# Mutating a minibinder against the carrier domain of tasS

The starting design was a helical minibinder of 79 residues, and its target was the carrier domain of the hybrid PKS-NRPS synthetase tasS from Hapsidospora irregularis. Every structure and outcome described here was computed, and none was measured.

Target sequence: EAIKVVFDTFVDRLKRILLMSATEVIDPMVSLVELGADSIMAVDVRGWFLKELDVDVPVLKILGPGETIALLVEEAVDKL

Starting design: SNSAEDEVERDLLELDKELGWSELEATALQDPANVSDEQIDMIDAIIDAAAAQYPPETRERIEERKDAFLARLRELKAQ

Here is the predicted structure of the unmutated complex.
């Protein structure tokens, strides 16, 4: 439940950051790098987790090898 | 007492925690094939941007650590 709510909200945020349409489907098993995110966007994502969840997910974790969108959400929810 | 060297060490520890640098190093060096060249370039850029906030002596220490890490990672990927 919490994971689904956070995931859906995070995906909505990612679409805004990446200028994707609201109807586009994001595969939860892709990384932010695969979606075309850069270092500035990773900082934005860290800020979003801090503001919305009061959870610090460091920038190099967000861009880390093997870090999918699903894993990032799980890690953030685990820190709640 | 706070000496100039102690301030550098405190800054390095704070930067490490802020970026998640030690965890990244552990993960990347254990599975270097899973680190893309694009990710390496991004790591390089992020560390450089963060380092710009620090005095020259601290930036030199950050650069030394970054260069050693990235060189090691590239070496392991070439194997």
């Amino acid at each position: 439940e919490a994971i689904k709510v956070v995931f859906d909200t995070f995906v909505d945020r990612l679409k805004r950051i990446l200028l994707m349409s609201a109807t586009e489907v994001i595969d939860p098993m892709v990384s932010l790098v695969e979606l075309g995110a850069d270092s500035i966007m990773a900082v934005d994502v860290r800020g979003w987790f801090l503001k919305e969840l009061d959870v610090d997910v460091p920038v190099l974790k967000i861009l880390g090898p093997g870090e999918t969108i699903a894993l990032l959400v799980e890690e953030a929810v685990d820190k709640l | 007492s706070n000496s100039a060297e102690d301030e550098v060490e405190r800054d390095l520890l704070e930067l490490d925690k802020e970026l998640g640098w030690s965890e990244l190093e552990a993960t990347a060096l254990q599975d270097p094939a899973n680190v893309s060249d694009e990710q390496i370039d991004m790591i390089d850029a992020i560390i450089d941007a963060a380092a710009a906030q620090y005095p020259p002596e601290t930036r030199e220490r950050i650069e030394e650590r970054k260069d050693a890490f990235l060189a090691r990672l590239r070496e392991l990927k070439a194997q």

The binder sat against a largely nonpolar patch. Its Leu19, Trp21, Leu24 and Ile43 gathered around target Leu60, while its Thr27, Asn34 and Val35 met target Pro65. Along the binder's third helix, Glu38, Gln39, Met42 and Ile46 covered a surface that included target Val33, Val59 and Leu63. Salt bridges joined binder Glu18 to target Arg46 and binder Glu23 to target Lys61.

All mutations were in the binder. Each mutant was built from, and compared with, the best design so far, called the template.

## Threonine 27 to leucine, aspartate 31 to glutamate and methionine 42 to isoleucine

Thr27 had touched target Pro65, the loop residue Asp31 had no steady partner, and Met42 had rested on target Val33, Asp38 and Leu63. Changing them to leucine, glutamate and isoleucine was predicted to be very harmful. The mutant could not be placed reliably, and no single mutation could be blamed from this result.

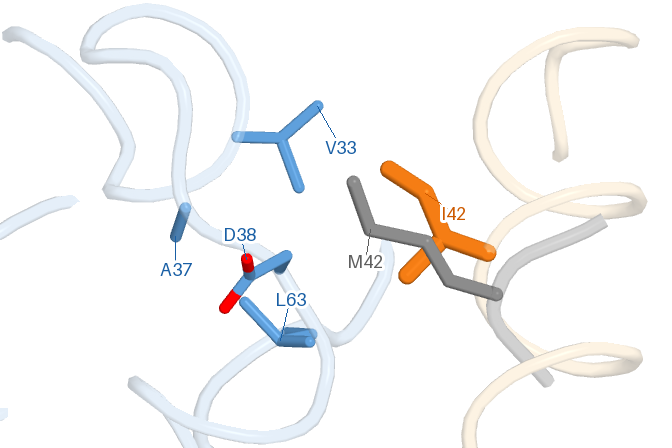
Methionine 42 to isoleucine, with the old side chain in gray, the new one in orange, and target Val33, Ala37, Asp38 and Leu63 in blue. Each close-up shows one of several predicted models, with close polar atoms joined by dashes; the text counts only contacts that most of the models share.

## Threonine 27 to leucine

Leucine alone replaced Thr27, which lay in the second helix against target Pro65. Predicted affinity fell, and no dependable pose emerged. Although leucine generally suits a nonpolar proline ring, its extra bulk may have been hard to accommodate in this template.

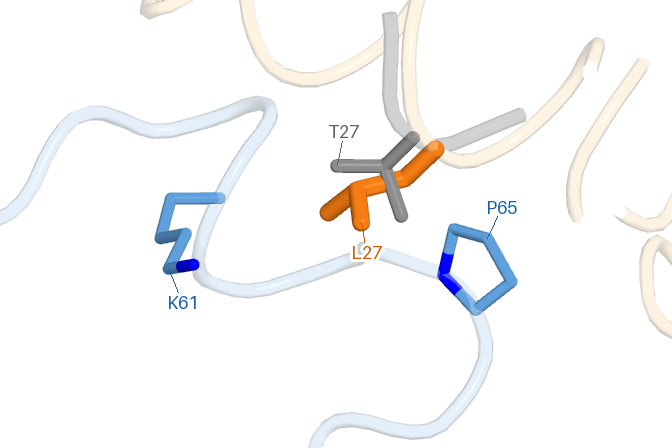
Threonine 27 to leucine, beside target Lys61 and Pro65.

## Methionine 42 to isoleucine

Isoleucine alone replaced Met42, which reached from the third helix to target Val33, Asp38 and Leu63. The calculation disfavored this mutant and left its placement uncertain. Isoleucine branches close to the backbone and perhaps adapted less easily than flexible methionine to these surroundings.

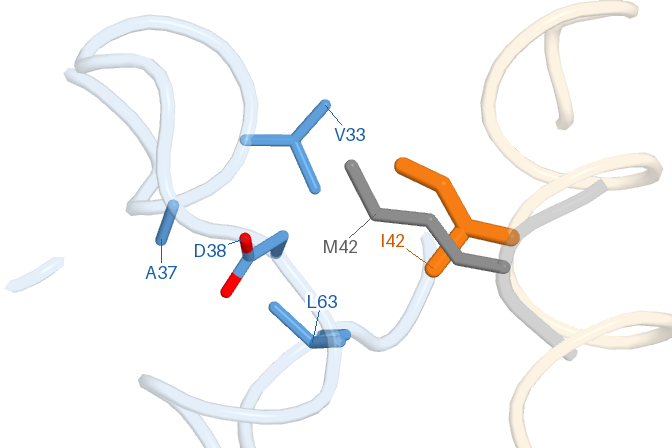
Methionine 42 to isoleucine, near target Val33, Ala37, Asp38 and Leu63.

## Glutamate 23 to arginine

Glu23, the second-helix residue in a salt bridge with target Lys61, became arginine. This was predicted to impair binding severely. There was no trustworthy complex to inspect, but a positive side chain facing lysine would probably turn attraction into repulsion.

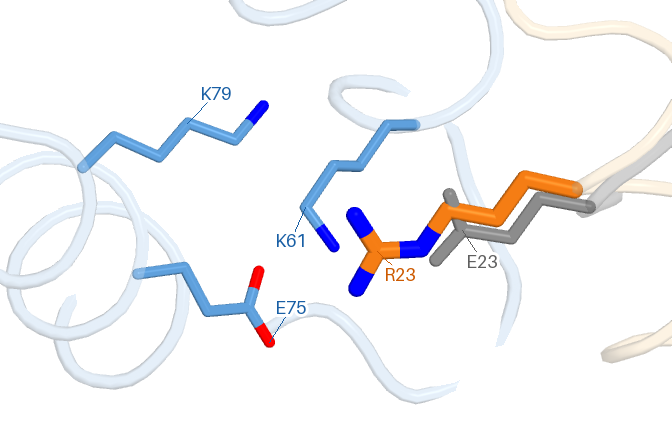
Glutamate 23 to arginine, with target Lys61, Glu75 and Lys79.

## Glutamine 39 to asparagine

Gln39 had leaned on target Val33 and hydrogen-bonded to the backbone of target Leu63 and Gly64. Shortening it to asparagine was predicted to be harmful, and the binding geometry became unclear. With one carbon fewer, the side chain may have been unable to bring its amide to that backbone.

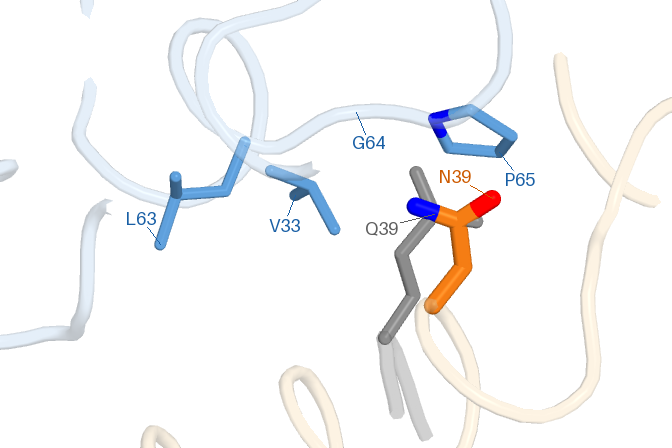
Glutamine 39 to asparagine, near target Val33, Leu63, Gly64 and Pro65.

## Isoleucine 46 to alanine

Ile46, in contact with target Ser39, Val59, Leu60 and Leu63, was cut back to alanine. Predicted affinity dropped. The mutant found no convincing pose, plausibly because a lone methyl group covered too little of this mostly hydrophobic surface.

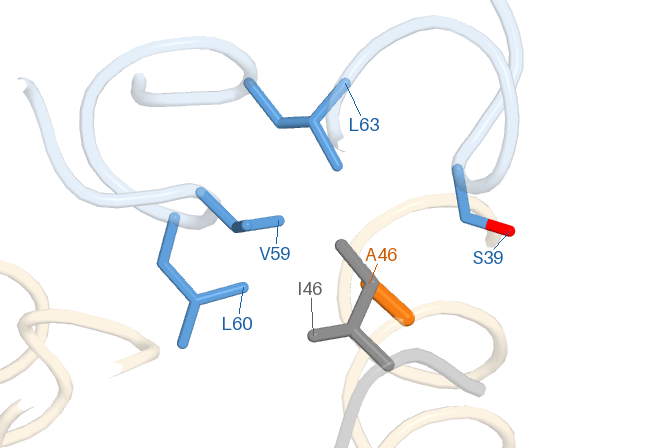
Isoleucine 46 to alanine, facing target Ser39, Val59, Leu60 and Leu63.

## Glutamate 23 to serine

Small, neutral serine took the place of Glu23, the partner of target Lys61. The mutation was disfavored by the calculation. Ser23 made no lasting contact with the target, which suggested that the salt bridge was useful in itself. Removing the charge cost less than reversing it had.

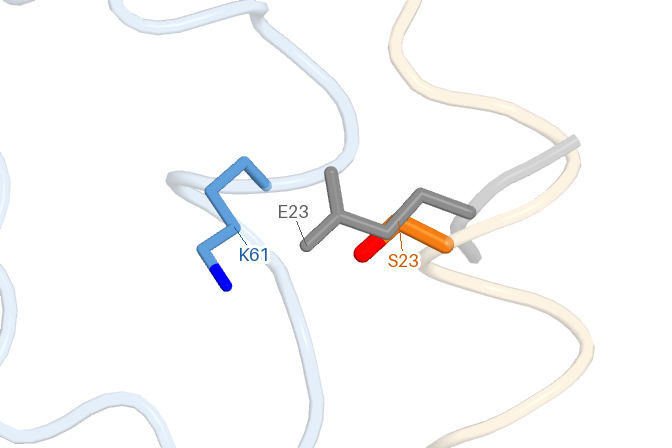
Glutamate 23 to serine, opposite target Lys61.

## Threonine 27 to leucine, methionine 42 to isoleucine and isoleucine 46 to valine

This mutant put leucine in place of Thr27 beside target Pro65, and isoleucine and valine in place of Met42 and Ile46, which both touched target Leu63. Predicted affinity fell sharply, with no reliable pose to show why. The first two mutations had each been disfavored alone, so the valine's part was unknown.

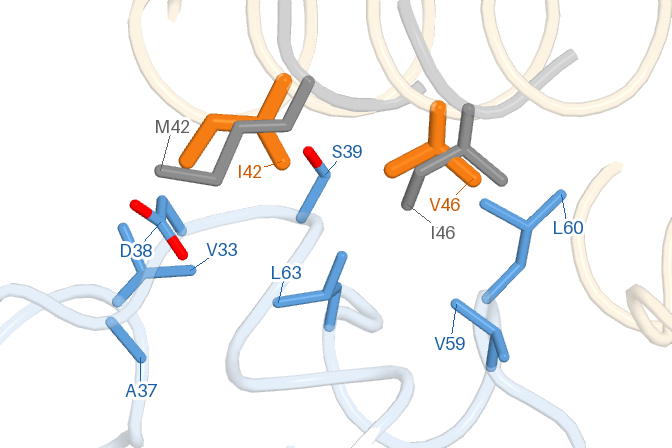
Isoleucine 46 to valine and methionine 42 to isoleucine, with target residues including Val33, Asp38, Ser39, Val59 and Leu63.

## Leucine 24 to glycine, threonine 27 to leucine and isoleucine 46 to valine

This mutant put glycine in place of Leu24 beside target Leu60, leucine in place of Thr27 beside target Pro65, and valine in place of Ile46 over target Ser39, Val59, Leu60 and Leu63. Predicted affinity rose sharply, and all three mutations entered the template.

Gly24 only grazed target Leu60, Leu27 lay against target Pro65, and Val46 retained target Ser39 and Val59. Elsewhere, binder Asp31 gained contact with target Pro65, and binder Ile43 with target Leu63. Removing bulk may have let the binder settle differently and make room for Leu27. Glycine was never tried alone, however, so the credit belonged to the combination.

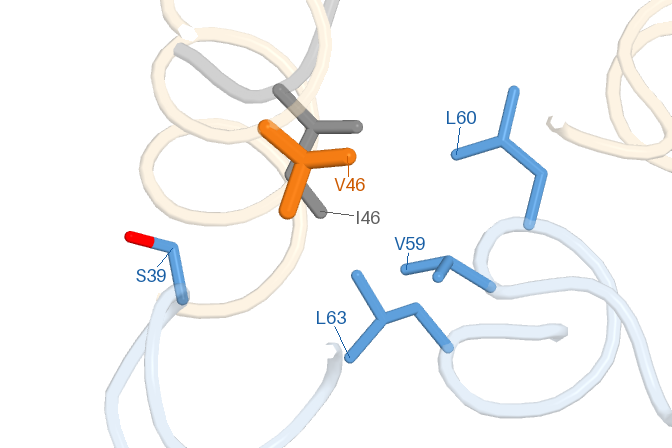
Isoleucine 46 to valine, facing target Ser39, Val59, Leu60 and Leu63.

## Alanine 28 to proline

Ala28, which just brushed target Pro65 in the new template, became proline. The calculation strongly disfavored the change and gave no secure placement. Proline lacks the backbone amide hydrogen used in helical hydrogen bonds, so it probably distorted the second helix.

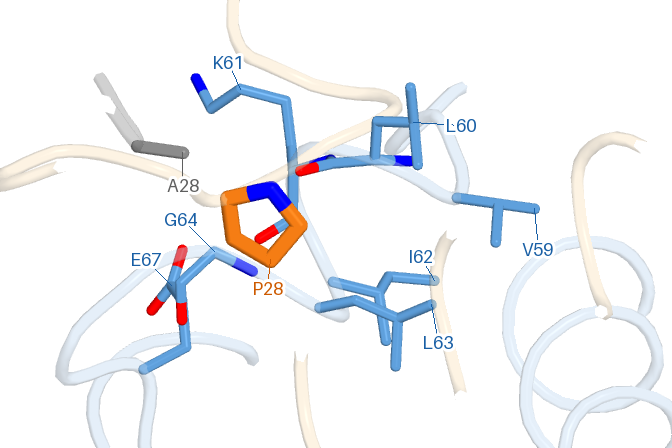
Alanine 28 to proline, laid onto the template's pose near target Val59 through Gly64 and Glu67.

## Leucine 27 to isoleucine

Leu27, resting on target Pro65, was exchanged for its isomer isoleucine. This was predicted to be very harmful. Yet Ile27 still met that proline, and binder Met42 even gained target Ser39, so the contacts did not explain the loss. Side-chain shape may have mattered more than hydrophobicity alone.

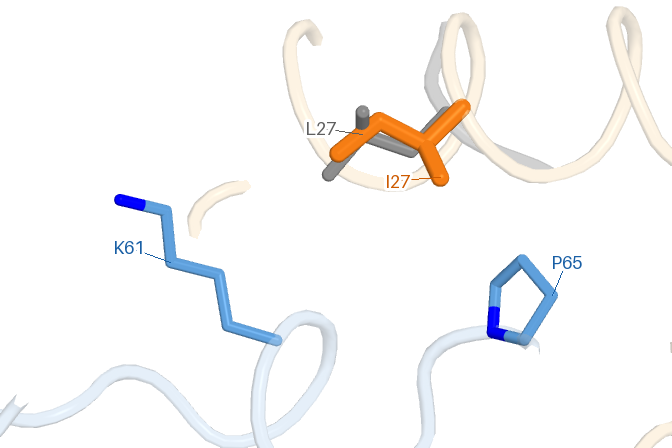
Leucine 27 to isoleucine, beside target Lys61 and Pro65.

## Valine 46 to alanine

Val46, which covered target Ser39 and Val59, was trimmed to alanine. Predicted affinity fell steeply. Ala46 made only glancing contact with target Ser39, Val59 and Leu63. Alanine had now been disfavored in both templates, suggesting that it was too small for this site.

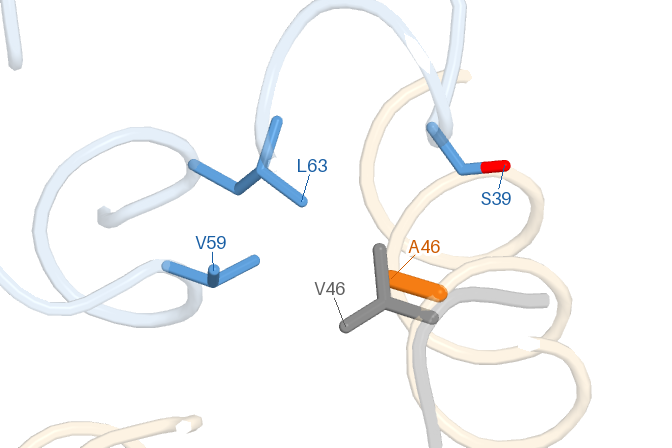
Valine 46 to alanine, with target Ser39, Val59 and Leu63.

## Leucine 19 to phenylalanine

Leu19, in the first helix, had held target Leu60 through both packing and a hydrogen bond between their backbones. Phenylalanine there was predicted to impair binding greatly. No clear pose remained, possibly because the rigid ring crowded a spot where the two backbones had to approach closely.

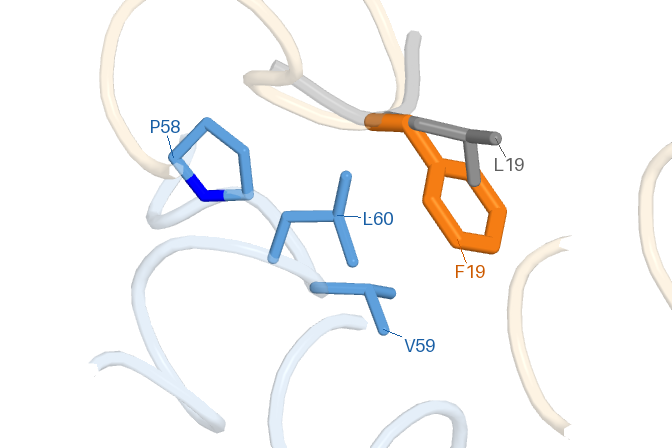
Leucine 19 to phenylalanine, near target Pro58, Val59 and Leu60.

## Glutamate 23 to leucine

Glu23, which in this template lay along target Lys61 as well as pairing with its charge, became leucine. The mutant was strongly disfavored by the calculation and could not be positioned with confidence. Like arginine and serine, leucine lacked the negative charge that this position appeared to need.

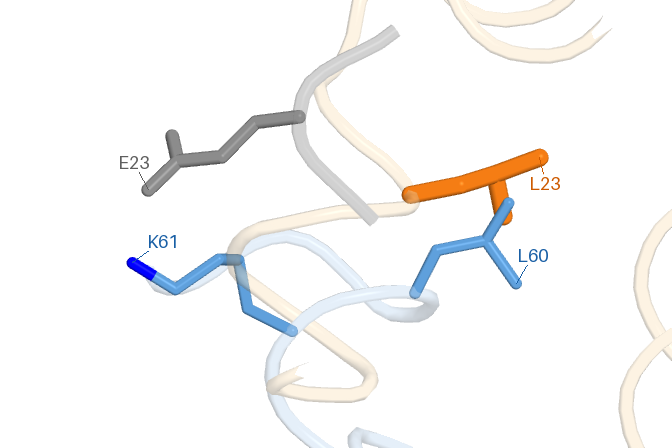
Glutamate 23 to leucine, laid onto the template's pose beside target Leu60 and Lys61.

## Isoleucine 43 to glutamate

Ile43, nestled against target Leu60 and Leu63, became glutamate. The mutation was predicted to be harmful. Glu43 kept only target Leu60, and the surrounding contacts shifted. Binder Leu27 gained target Gly64 and Glu67, and binder Gln39 gained target Pro65, but binder Asp31 and Asn34 left that proline and binder Glu23 lost its packing against target Lys61. A charge beside two leucines was probably costly, since carboxylates prefer water or polar partners.

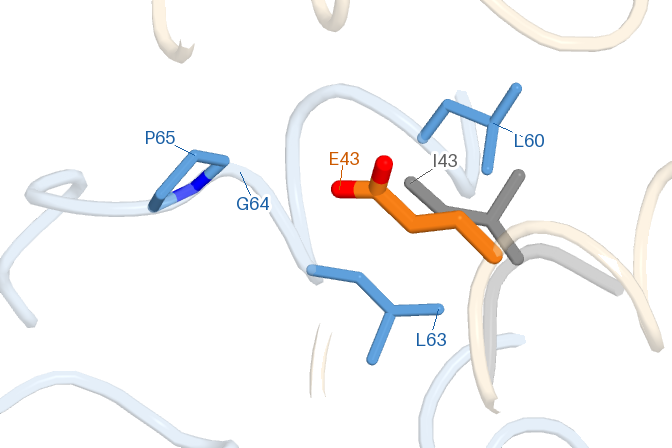
Isoleucine 43 to glutamate, near target Leu60, Leu63, Gly64 and Pro65.

## Aspartate 31 to glutamate

Asp31, now touching target Pro65 from its loop, was lengthened to glutamate. The change was predicted to be harmless but offered no clear gain, so the template kept aspartate. Glu31 met the same proline with the same charge, and the loop apparently tolerated either length.

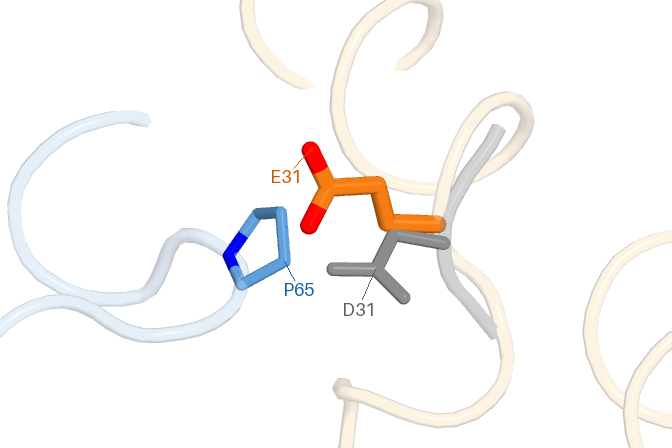
Aspartate 31 to glutamate, beside target Pro65.

## Methionine 42 to isoleucine in the Gly24, Leu27 and Val46 template

Met42, still against target Val33, Asp38 and Leu63, again became isoleucine. This time the mutation was predicted to improve binding, and it was carried forward. Ile42 kept those partners and added target Ser39. Because the same mutation had been disfavored in the starting design, the intervening changes had probably altered the space available to a branched side chain.

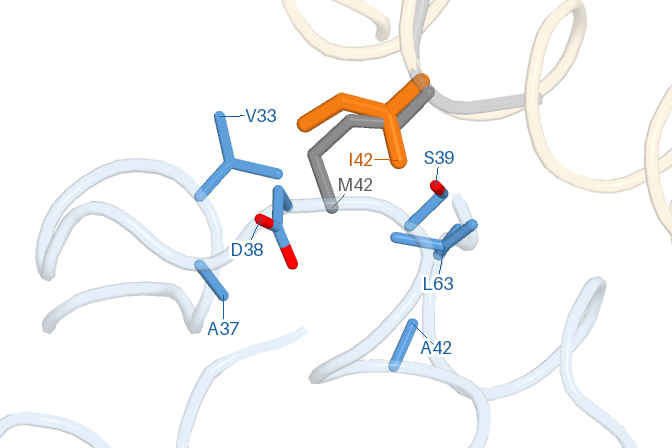
Methionine 42 to isoleucine, among target Val33, Ala37, Asp38, Ser39, Ala42 and Leu63.

## The final design

The best design combined leucine 24 to glycine, threonine 27 to leucine, methionine 42 to isoleucine and isoleucine 46 to valine. The calculation favored it strongly over the start, and its interface was modelled with confidence.

Final sequence: SNSAEDEVERDLLELDKELGWSEGEALALQDPANVSDEQIDIIDAVIDAAAAQYPPETRERIEERKDAFLARLRELKAQ

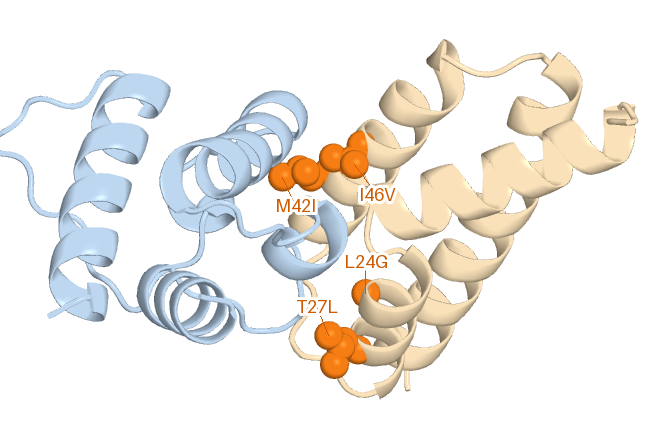
The whole final complex, with the target in pale blue, the binder in pale orange and the side chains that differ from the start as orange spheres.

## What this target wants from a binder

The predictions favored closely fitted nonpolar side chains: binder Leu19, Trp21 and Ile43 around target Leu60, binder Ile42 and Ile43 on target Leu63, and binder Val46 on target Ser39 and Val59. Binder Leu27 and the following loop covered target Pro65, with either acidic residue accepted at binder position 31. The preferred polar anchors were binder Glu23 opposite target Lys61 and binder Gln39, long enough to reach the backbone of target Leu63 and Gly64. Backbone hydrogen bonds also joined binder Leu19 to target Leu60 and binder Asn34 to target Gly66.

In the binder, the predictions argued against phenylalanine at 19, loss of the negative charge at 23, isoleucine at 27, proline at 28, a shorter amide at 39, glutamate at 43 and alanine at 46. The packing preferences also depended on one another: binder Leu27 and Ile42 were each disfavored alone, and appeared in favored designs only alongside Gly24 and Val46.